The target is a putative bacterial deacylase, possibly just one domain of it.

Target sequence: MPRKPFTICGETIAPGSRATLSLPLPSQSSYTPLAMPIHVIHGRRDGPVVFISAAIHGDEINGIEIIRRVRHSKTLERLKGTLICVPIVNVYGFFNHTRYLPDGRDLNRSFPGSKNGSLASRVARIFAEEVVDRSTHGIDLHTGSNHRAN

Starting minibinder sequence: MKITIRSKLSSLGEVSLEEHQRYVDALDERLRELLAEHLPGAEISTEIIERGASLEIEMEVADGEERDAFDDAVAGALEYLIEVMQQ

Modelled complex:
Amino acid sequence: MPRKPFTICGETIAPGSRATLSLPLPSQSSYTPLAMPIHVIHGRRDGPVVFISAAIHGDEINGIEIIRRVRHSKTLERLKGTLICVPIVNVYGFFNHTRYLPDGRDLNRSFPGSKNGSLASRVARIFAEEVVDRSTHGIDLHTGSNHRAN
Amino acid sequence: MKITIRSKLSSLGEVSLEEHQRYVDALDERLRELLAEHLPGAEISTEIIERGASLEIEMEVADGEERDAFDDAVAGALEYLIEVMQQ
Repeated sequence: MPRKPFTICGETIAPGSRATLSLPLPSQSSYTPLAMPIHVIHGRRDGPVVFISAAIHGDEINGIEIIRRVRHSKTLERLKGTLICVPIVNVYGFFNHTRYLPDGRDLNRSFPGSKNGSLASRVARIFAEEVVDRSTHGIDLHTGSNHRAN
Repeated sequence: MKITIRSKLSSLGEVSLEEHQRYVDALDERLRELLAEHLPGAEISTEIIERGASLEIEMEVADGEERDAFDDAVAGALEYLIEVMQQ
């Protein structure tokens, strides 16, 4: 039986293929929209759907480089299942160099979120629906305090 | 140099406590091997702190030239963990 393609963010990824996708995020204005970058590696063989994420707090950036190294590893040529890499979950905080979203809320404490509510709650709902709910396993990378340990 | 790794046991769907413990053990074992190889002077501490929605890995890192070796070790340990999850 041929392995089924993987569908995420409205895109379909064939077995043995990779994709870089953009998950649209809410905007407070009528201009530049924001999106959460997502990298998908969909293996040729069946297996678990694993996500790996970082920067749920925008000032915790060390995990971004770690994820980059993982997703470029040659070991993924033999991946059984699917790997979803989300290097920057809190895109708003990342660009503003802050732990919190623009509404002052902690994204990590806003799960499972809702479609109606604070910015943090809506972003959490989007990530949960598109990434977490499609996954069988999850790895979230946190680093120590950037203003003290770094 | 002190490296502290905190891991939360989590349930994502129907993953059992036994599976979570197996994942934490695999990560701990591989990470200690790679850190000892790349950062032989590092003091390593690992703890499981609480349940969450996913496996959360909390790390304190040193600055400077040791960061590259640290990033390689953690990436390698995560690659191994992903392979363990395939079993």

Every structure and binding outcome here is a computational prediction, and none has been measured.

We begin in the binder's second helix, with Val74 to Ala and Ala75 to Trp. The predicted affinity falls far below that of the starting design, which remains the running best. Originally, Val74 rests against the target's Ile66, while Ala75 only grazes the target's Ile66, Arg69 and Val70. The variant has no reliable pose, so we cannot read its new contacts. It may lose hydrophobic contact at one position and crowd the target helix at the next, but we cannot separate the two effects.

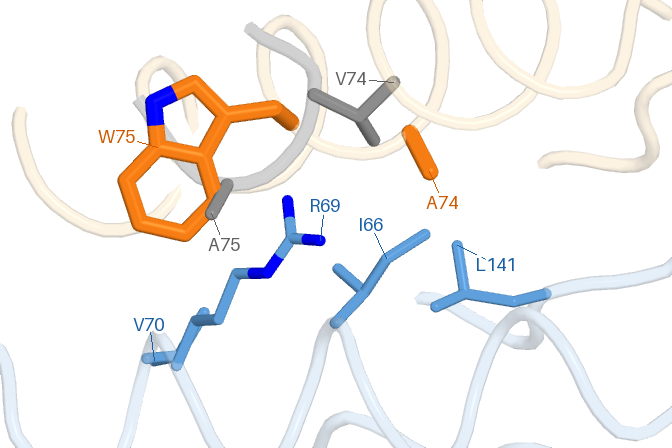
Binder Val74 to Ala and Ala75 to Trp, with old side chains gray, new ones orange, and the target's Ile66, Arg69, Val70 and Leu141 blue. Each close-up shows one of several predicted models, with close polar atoms joined by dashes; the text counts only contacts that most of the models share.

Now take Met59 to Gly, in the binder's third strand. With the running best as the baseline, this raises predicted affinity, and we carry it forward. Met59 forms backbone hydrogen bonds with the target's His142 and Gly144, whereas the glycine holds no steady contact in this model. The binder's Leu12 also leaves the target's Thr136. These contacts do not explain the gain.

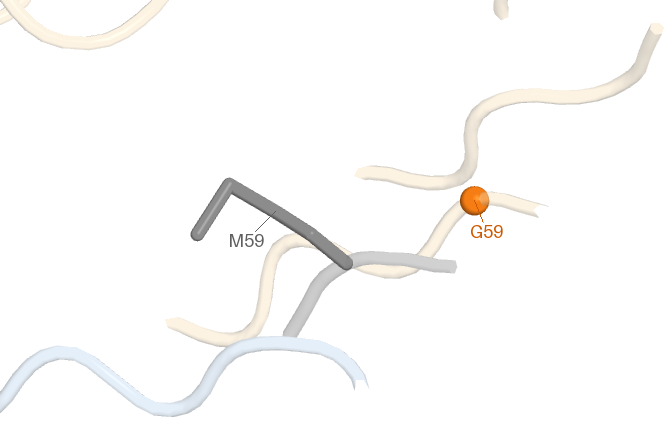
Binder Met59 to Gly, with the old binder laid onto the new pose and no target residue near enough to draw.

In the binder's first helix, His20 to Tyr gives a predicted loss of affinity, so we keep histidine. Neither ring makes lasting contact with the target here, which leaves the loss without a visible cause.

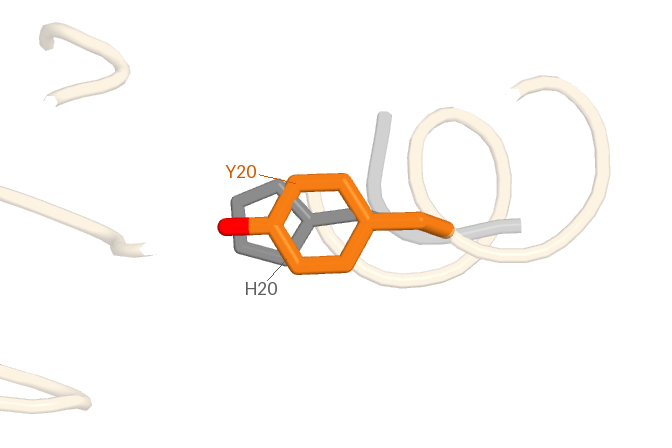
Binder His20 to Tyr, with no target residue close enough to show.

Next comes Ala53 to His, in the loop before the binder's third strand. Judged against the running best, predicted binding is about the same, and alanine stays. The alanine has no stable contact, while the histidine lies against the target's His142 and hydrogen bonds to it. So an added contact need not bring a gain, perhaps because a polar group must give up water to make it.

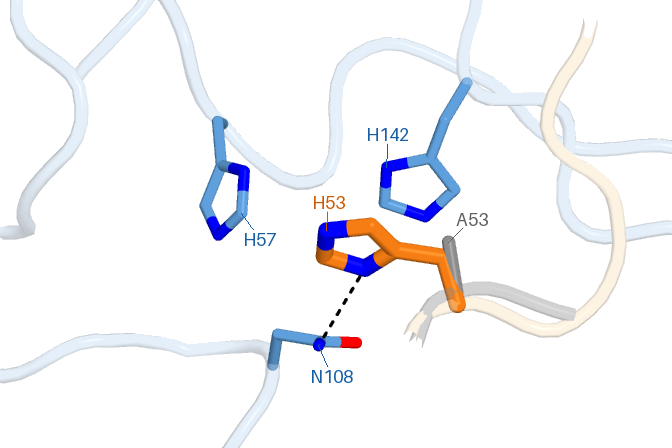
Binder Ala53 to His, with the target's His57, Asn108 and His142.

Let's pair Leu55 to Gly, in the third strand, with Glu79 to Asp, in the second helix. Predicted binding is weaker, and we keep neither. Leu55 touches the target's Ile139 and pairs its backbone with the target's Asp140 and His142, and glycine loses all of this. The shorter Asp79 still hydrogen bonds to the target's Ser73, but gives up packing against that serine and Val70. Glycine's flexibility may loosen the strand, although either substitution could contribute.

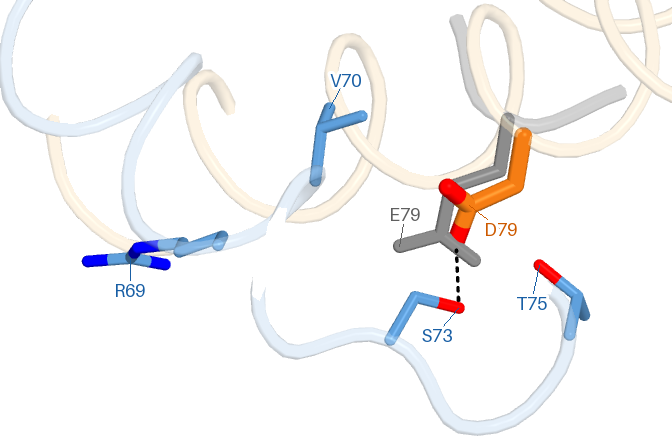
Binder Glu79 to Asp, with the target's Arg69, Val70, Ser73 and Thr75.

Here is His20 to Tyr again, now with Arg67 to Glu in the second helix. The model calls this a better binder, and it becomes the running best. The pose shifts, and Tyr20 now lies against the target's His137, with a backbone hydrogen bond as well. Glu67 settles against the target's Asn62, which the arginine only brushed. The binder's Leu12 and Val15 reach the target's Thr136, while the binder's Asp68 loses its salt bridge to the target's Arg69.

Remember that Tyr20 alone was a predicted loss, so Glu67 makes the difference in its company. An acid may suit the nearby target Arg148 better than another positive charge does. We have not seen Glu67 without the tyrosine.

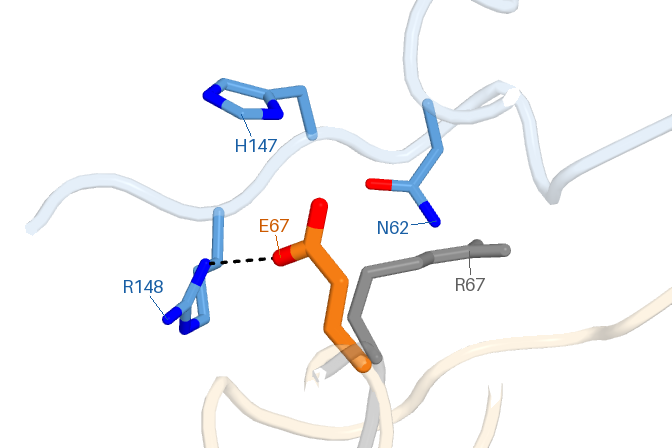
Binder Arg67 to Glu, with the old binder laid onto the new pose, and the target's Asn62, His147 and Arg148.

Back in the binder's loop, we try Ala53 to Ser. The predicted affinity trails that of the running best, so we leave it behind. In the current pose, Ala53 nestles against the target's Gly138 and Ile139. Serine loses that contact, the pose moves, and the binder's Leu12 and Val15 shed contacts too. Histidine was tolerated when this position was free of the target, but a hydroxyl may be less welcome now that it is packed.

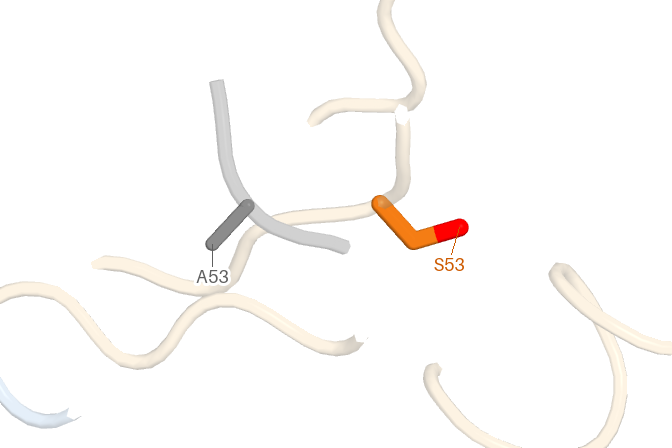
Binder Ala53 to Ser, with the old binder laid onto the new pose and no target residue within drawing range.

Consider Glu56 to Lys in the third strand, with Glu67 to Asp and Leu81 to Ile in the second helix. Together they sharply lower predicted affinity, and the running best stands. Glu56 sits near the target's Asp140, so lysine might seem a natural way to relieve repulsion, yet it finds no steady partner. Asp67 loses the target's Asn62, and position 81 is marginal with either side chain. The pose also shifts, pulling the binder's Leu12 off the target. We cannot assign the loss to one substitution.

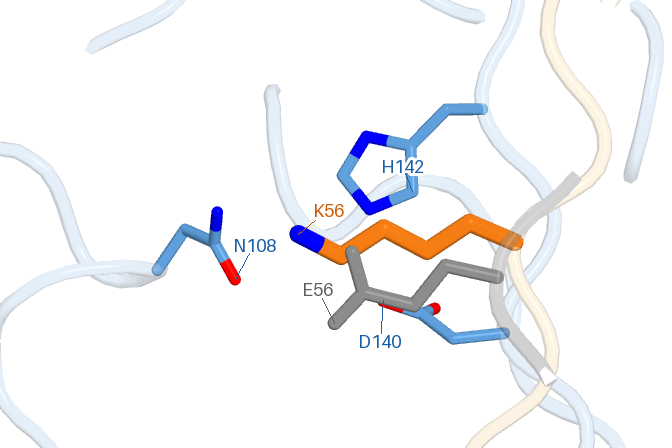
Binder Glu56 to Lys, with the target's Asn108, Asp140 and His142.

This variant combines Leu55 to Arg and Ile57 to Ser in the strand with Asp72 to Gln in the second helix. We get a large predicted loss and keep none of them. Leu55 and Ile57 make backbone hydrogen bonds along the target's Gly138, Asp140 and His142, and Ile57 also covers the target's Leu141. Both replacements lose their contacts as the pose shifts. Gln72 turns a salt bridge with the target's Arg69 into a hydrogen bond. A plausible reading is that the strand pairing depends on hydrophobic side chains to hold it in place.

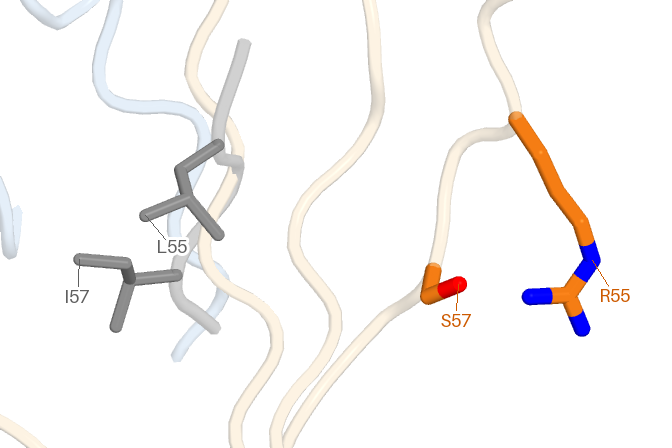
Binder Leu55 to Arg and Ile57 to Ser, with the old binder laid onto the new pose and no target residue close enough to appear.

Now we have Arg51 to Glu in the loop and Asp71 to Leu in the second helix. Against the running best, predicted binding is diminished, and both are dropped. Glu51 loses the arginine's hydrogen bond to the backbone of the target's Phe111. Asp71 hydrogen bonds to the target's Asn62 and touches Ile66, while leucine spreads across the target's Asn62, Glu65, Ile66 and Arg69. That broader contact is mostly with polar residues, which may suit leucine poorly. The pose also shifts, costing contacts at the binder's Leu12, Val15 and Tyr20.

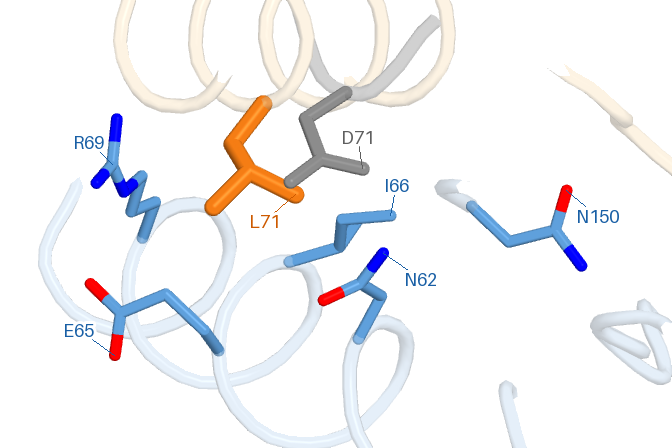
Binder Asp71 to Leu, with the target's Asn62, Glu65, Ile66, Arg69 and Asn150.

What about Phe70 to Val, alone in the second helix? Binding is predicted to be far worse, so phenylalanine stays. Its ring rests on the target's Thr143, whereas valine makes no lasting contact and the binder adopts a different pose altogether. We can infer that a large side chain here helps seat the helix, or supports the binder's own fold.

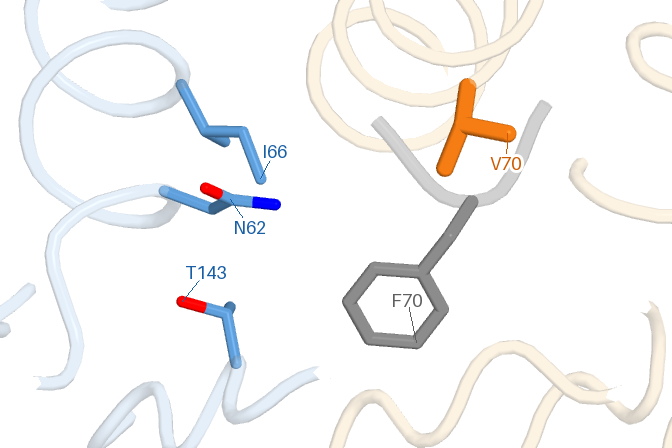
Binder Phe70 to Val, with the target's Asn62, Ile66 and Thr143.

We turn to Glu67 to Asp on its own. This is a worse binder in the model, and we retain glutamate. The charge is unchanged, but aspartate is one methylene shorter and loses contact with the target's Asn62. As the pose shifts, the binder's Tyr20 also leaves the target's His137. Position 67 seems to need reach as well as negative charge.

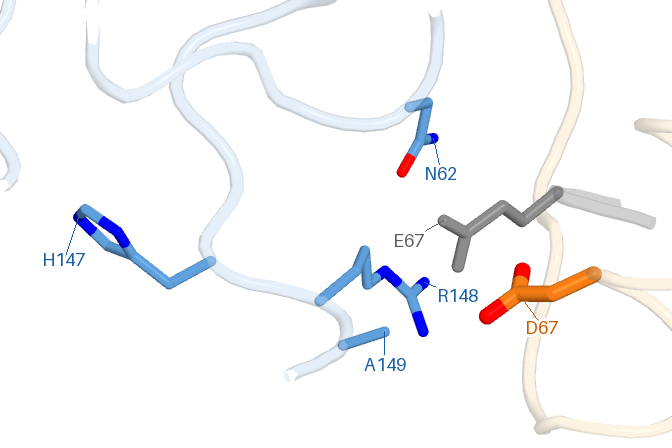
Binder Glu67 to Asp, with the target's Asn62, His147, Arg148 and Ala149.

Take Ile57 to Arg in the strand, with Met85 to Tyr near the end of the second helix. Their predicted affinity falls well short of the running best, and neither is kept. Arg57 retains backbone bonding to the target's His142, but loses the isoleucine's contacts with the target's Asp140 and Leu141. Met85 fits against the target's Pro48, Val50 and Leu79, while tyrosine, in a shifted pose, meets the target's Val50 and His137. Both sites are hydrophobic, so a charge at one or a rigid ring at the other could be costly.

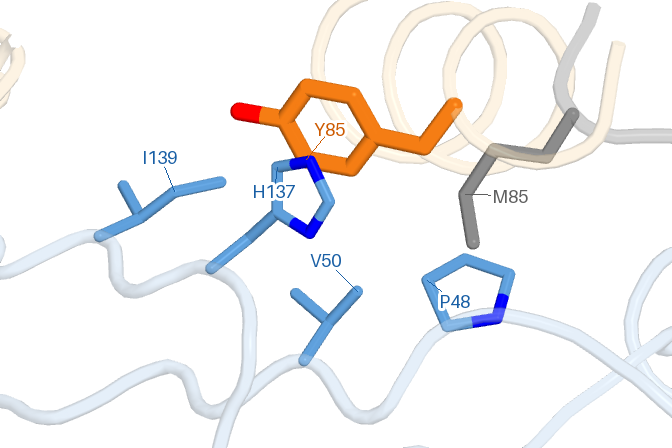
Binder Met85 to Tyr, with the old binder laid onto the new pose, and the target's Pro48, Val50, His137 and Ile139.

Next we make Ser11 to Pro in a loop, Asp25 to Asn in the first helix and Gly64 to Glu in the second. They raise predicted affinity over the running best, and all three go forward. None of these positions holds a steady target contact, before or after. The only addition is elsewhere, between the binder's Gln86 and the target's Leu79. Proline might stiffen the loop, and glutamate favors a helix more than glycine does, but the contacts offer little explanation and no single substitution earns the credit.

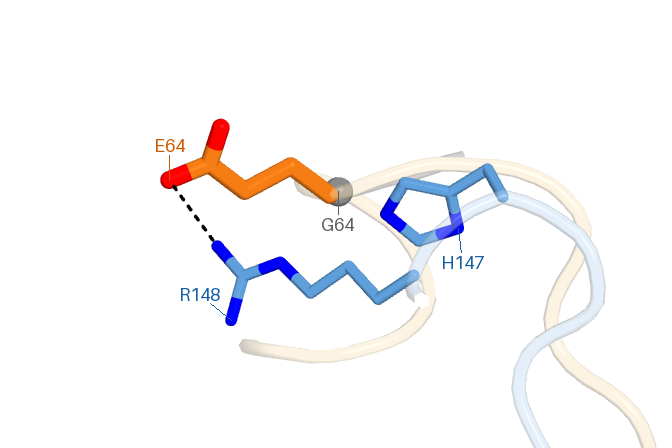
Binder Gly64 to Glu, with the target's His147 and Arg148.

With Glu19 to Ile in the first helix and Glu64 to Asp in the second, predicted affinity is roughly level, and the running best is unchanged. Both side chains at position 19 only skim the target's His137, and neither acid at position 64 engages the target. These peripheral positions appear tolerant of this pair of changes.

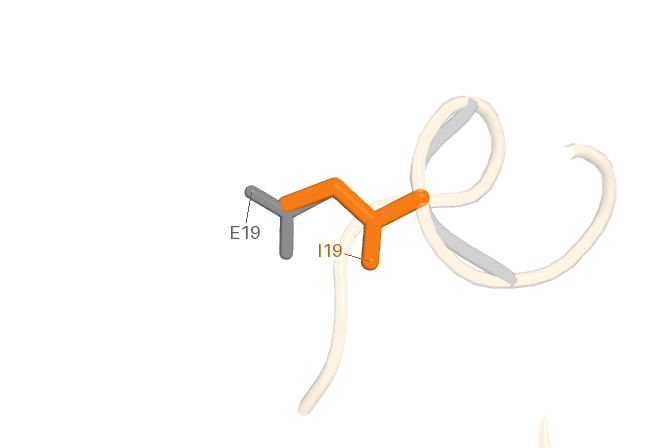
Binder Glu19 to Ile, with no target residue near enough to include.

Now combine Arg51 to Glu in the loop with Phe70 to Trp and Glu83 to Ala in the second helix. Predicted binding shows little change, so we stay with the running best. Glu51 gives up a faint touch on the target's Pro112, and Ala83 loses the target's Thr75. Tryptophan keeps the phenylalanine's packing on the target's Thr143 and adds a hydrogen bond to it. That fits a preference for a large ring, though small gains and losses could be cancelling.

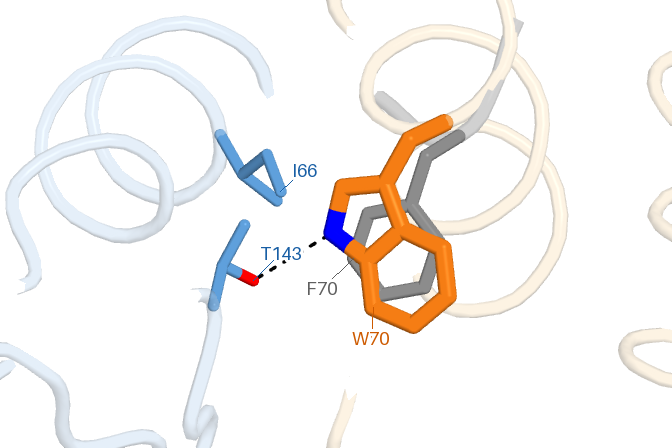
Binder Phe70 to Trp, with the target's Ile66 and Thr143.

Here we have Glu56 to Gln and Gly59 to Ala in the strand, with Asp71 to Pro in the second helix. Binding is predicted to be much weaker, and all three are set aside. Gln56 removes the like charge near the target's Asp140 but gains no contact. Gly59, which by now pairs with the target's His142 and Gly144, loses those backbone bonds on becoming alanine. Pro71 only grazes the target's Glu65 and Ile66, where aspartate sat against Ile66. Proline cannot donate a helical hydrogen bond, so damage to both helix and strand is plausible.

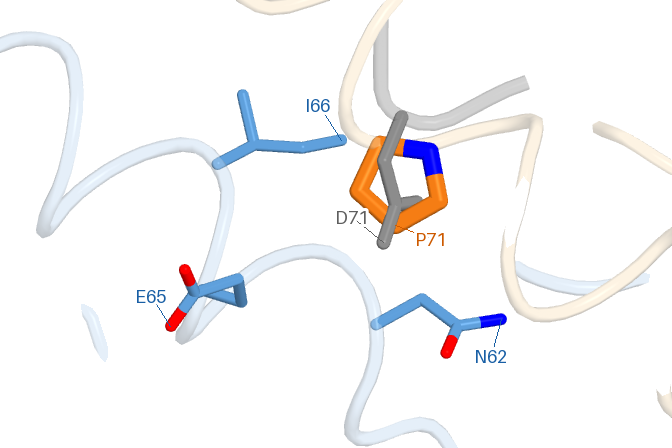
Binder Asp71 to Pro, with the target's Asn62, Glu65 and Ile66.

Consider Tyr23 to Asn in the first helix, Arg51 to Phe in the loop and Met85 to Gln in the second helix. The model makes this a worse binder, and we keep none of them. Tyr23 covers the target's Pro48 and His137, while asparagine hardly reaches His137. Phe51 finds no partner, where arginine had only a glancing contact. Gln85 trades the methionine's hydrophobic packing for a hydrogen bond to the backbone of the target's Lys80. The loss may reflect two polar replacements uncovering the patch around the target's Pro48.

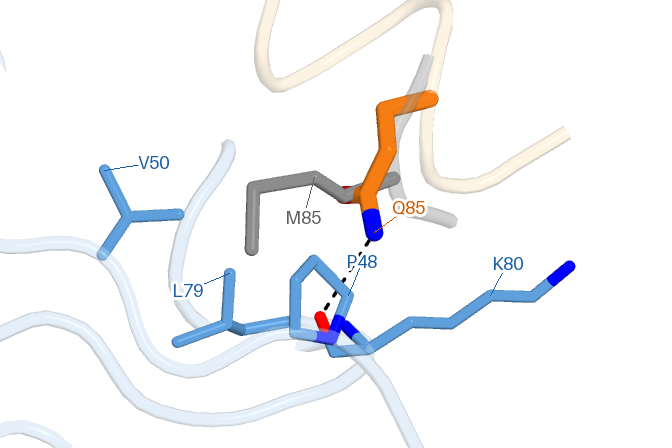
Binder Met85 to Gln, with the target's Pro48, Val50, Leu79 and Lys80.

The best design overall carries Ser11 to Pro, His20 to Tyr, Asp25 to Asn, Met59 to Gly, Gly64 to Glu and Arg67 to Glu. It is predicted to bind far better than the starting design, with a confidently modelled interface.

Final sequence: MKITIRSKLSPLGEVSLEEYQRYVNALDERLRELLAEHLPGAEISTEIIERGASLEIEGEVADEEEEDAFDDAVAGALEYLIEVMQQ

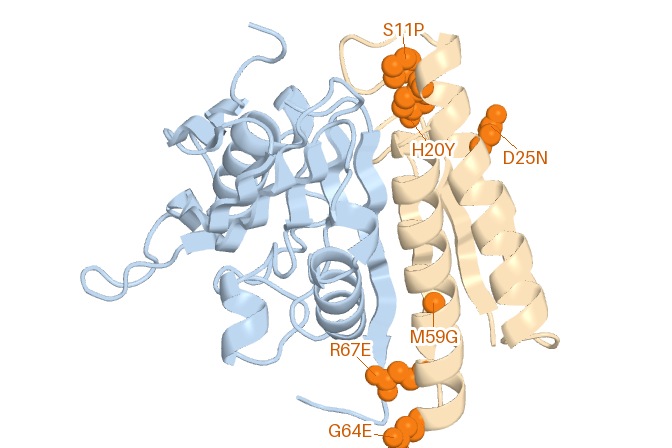
The whole final complex, with the target pale blue, the binder pale orange and side chains that differ from the start as orange spheres.

So what does this target want? The predictions favor a binder strand, from Ser54 to Gly59, whose backbone pairs with the target's Gly138, Asp140, His142 and Gly144. They favor hydrophobic side chains at binder positions 55 and 57, glycine at 59 and alanine just before the strand at 53.

Along the binder's second helix, they favor a large aromatic at 70 against the target's Thr143. Hydrophobic Val74, Leu78, Ile82 and Met85 then cover the target's Ile66, Val70, Leu76 and Val50, respectively. The binder's Glu67 reaches the target's Asn62 and forms a salt bridge with Arg148, while the binder's Asp72 pairs with the target's Arg69. Around the target's Thr136 and His137, the favored binder residues are Leu12, Val15, Tyr23 and Tyr20, the last in company with Glu67.

The predictions argue against shortening binder position 67, shrinking 70 or putting serine at 53. More tentatively, since these came in combinations, they disfavor glycine at 55, polar or charged residues at 55, 57 and 85, a small residue at 23, leucine or proline at 71, and alanine at 74 beside tryptophan at 75.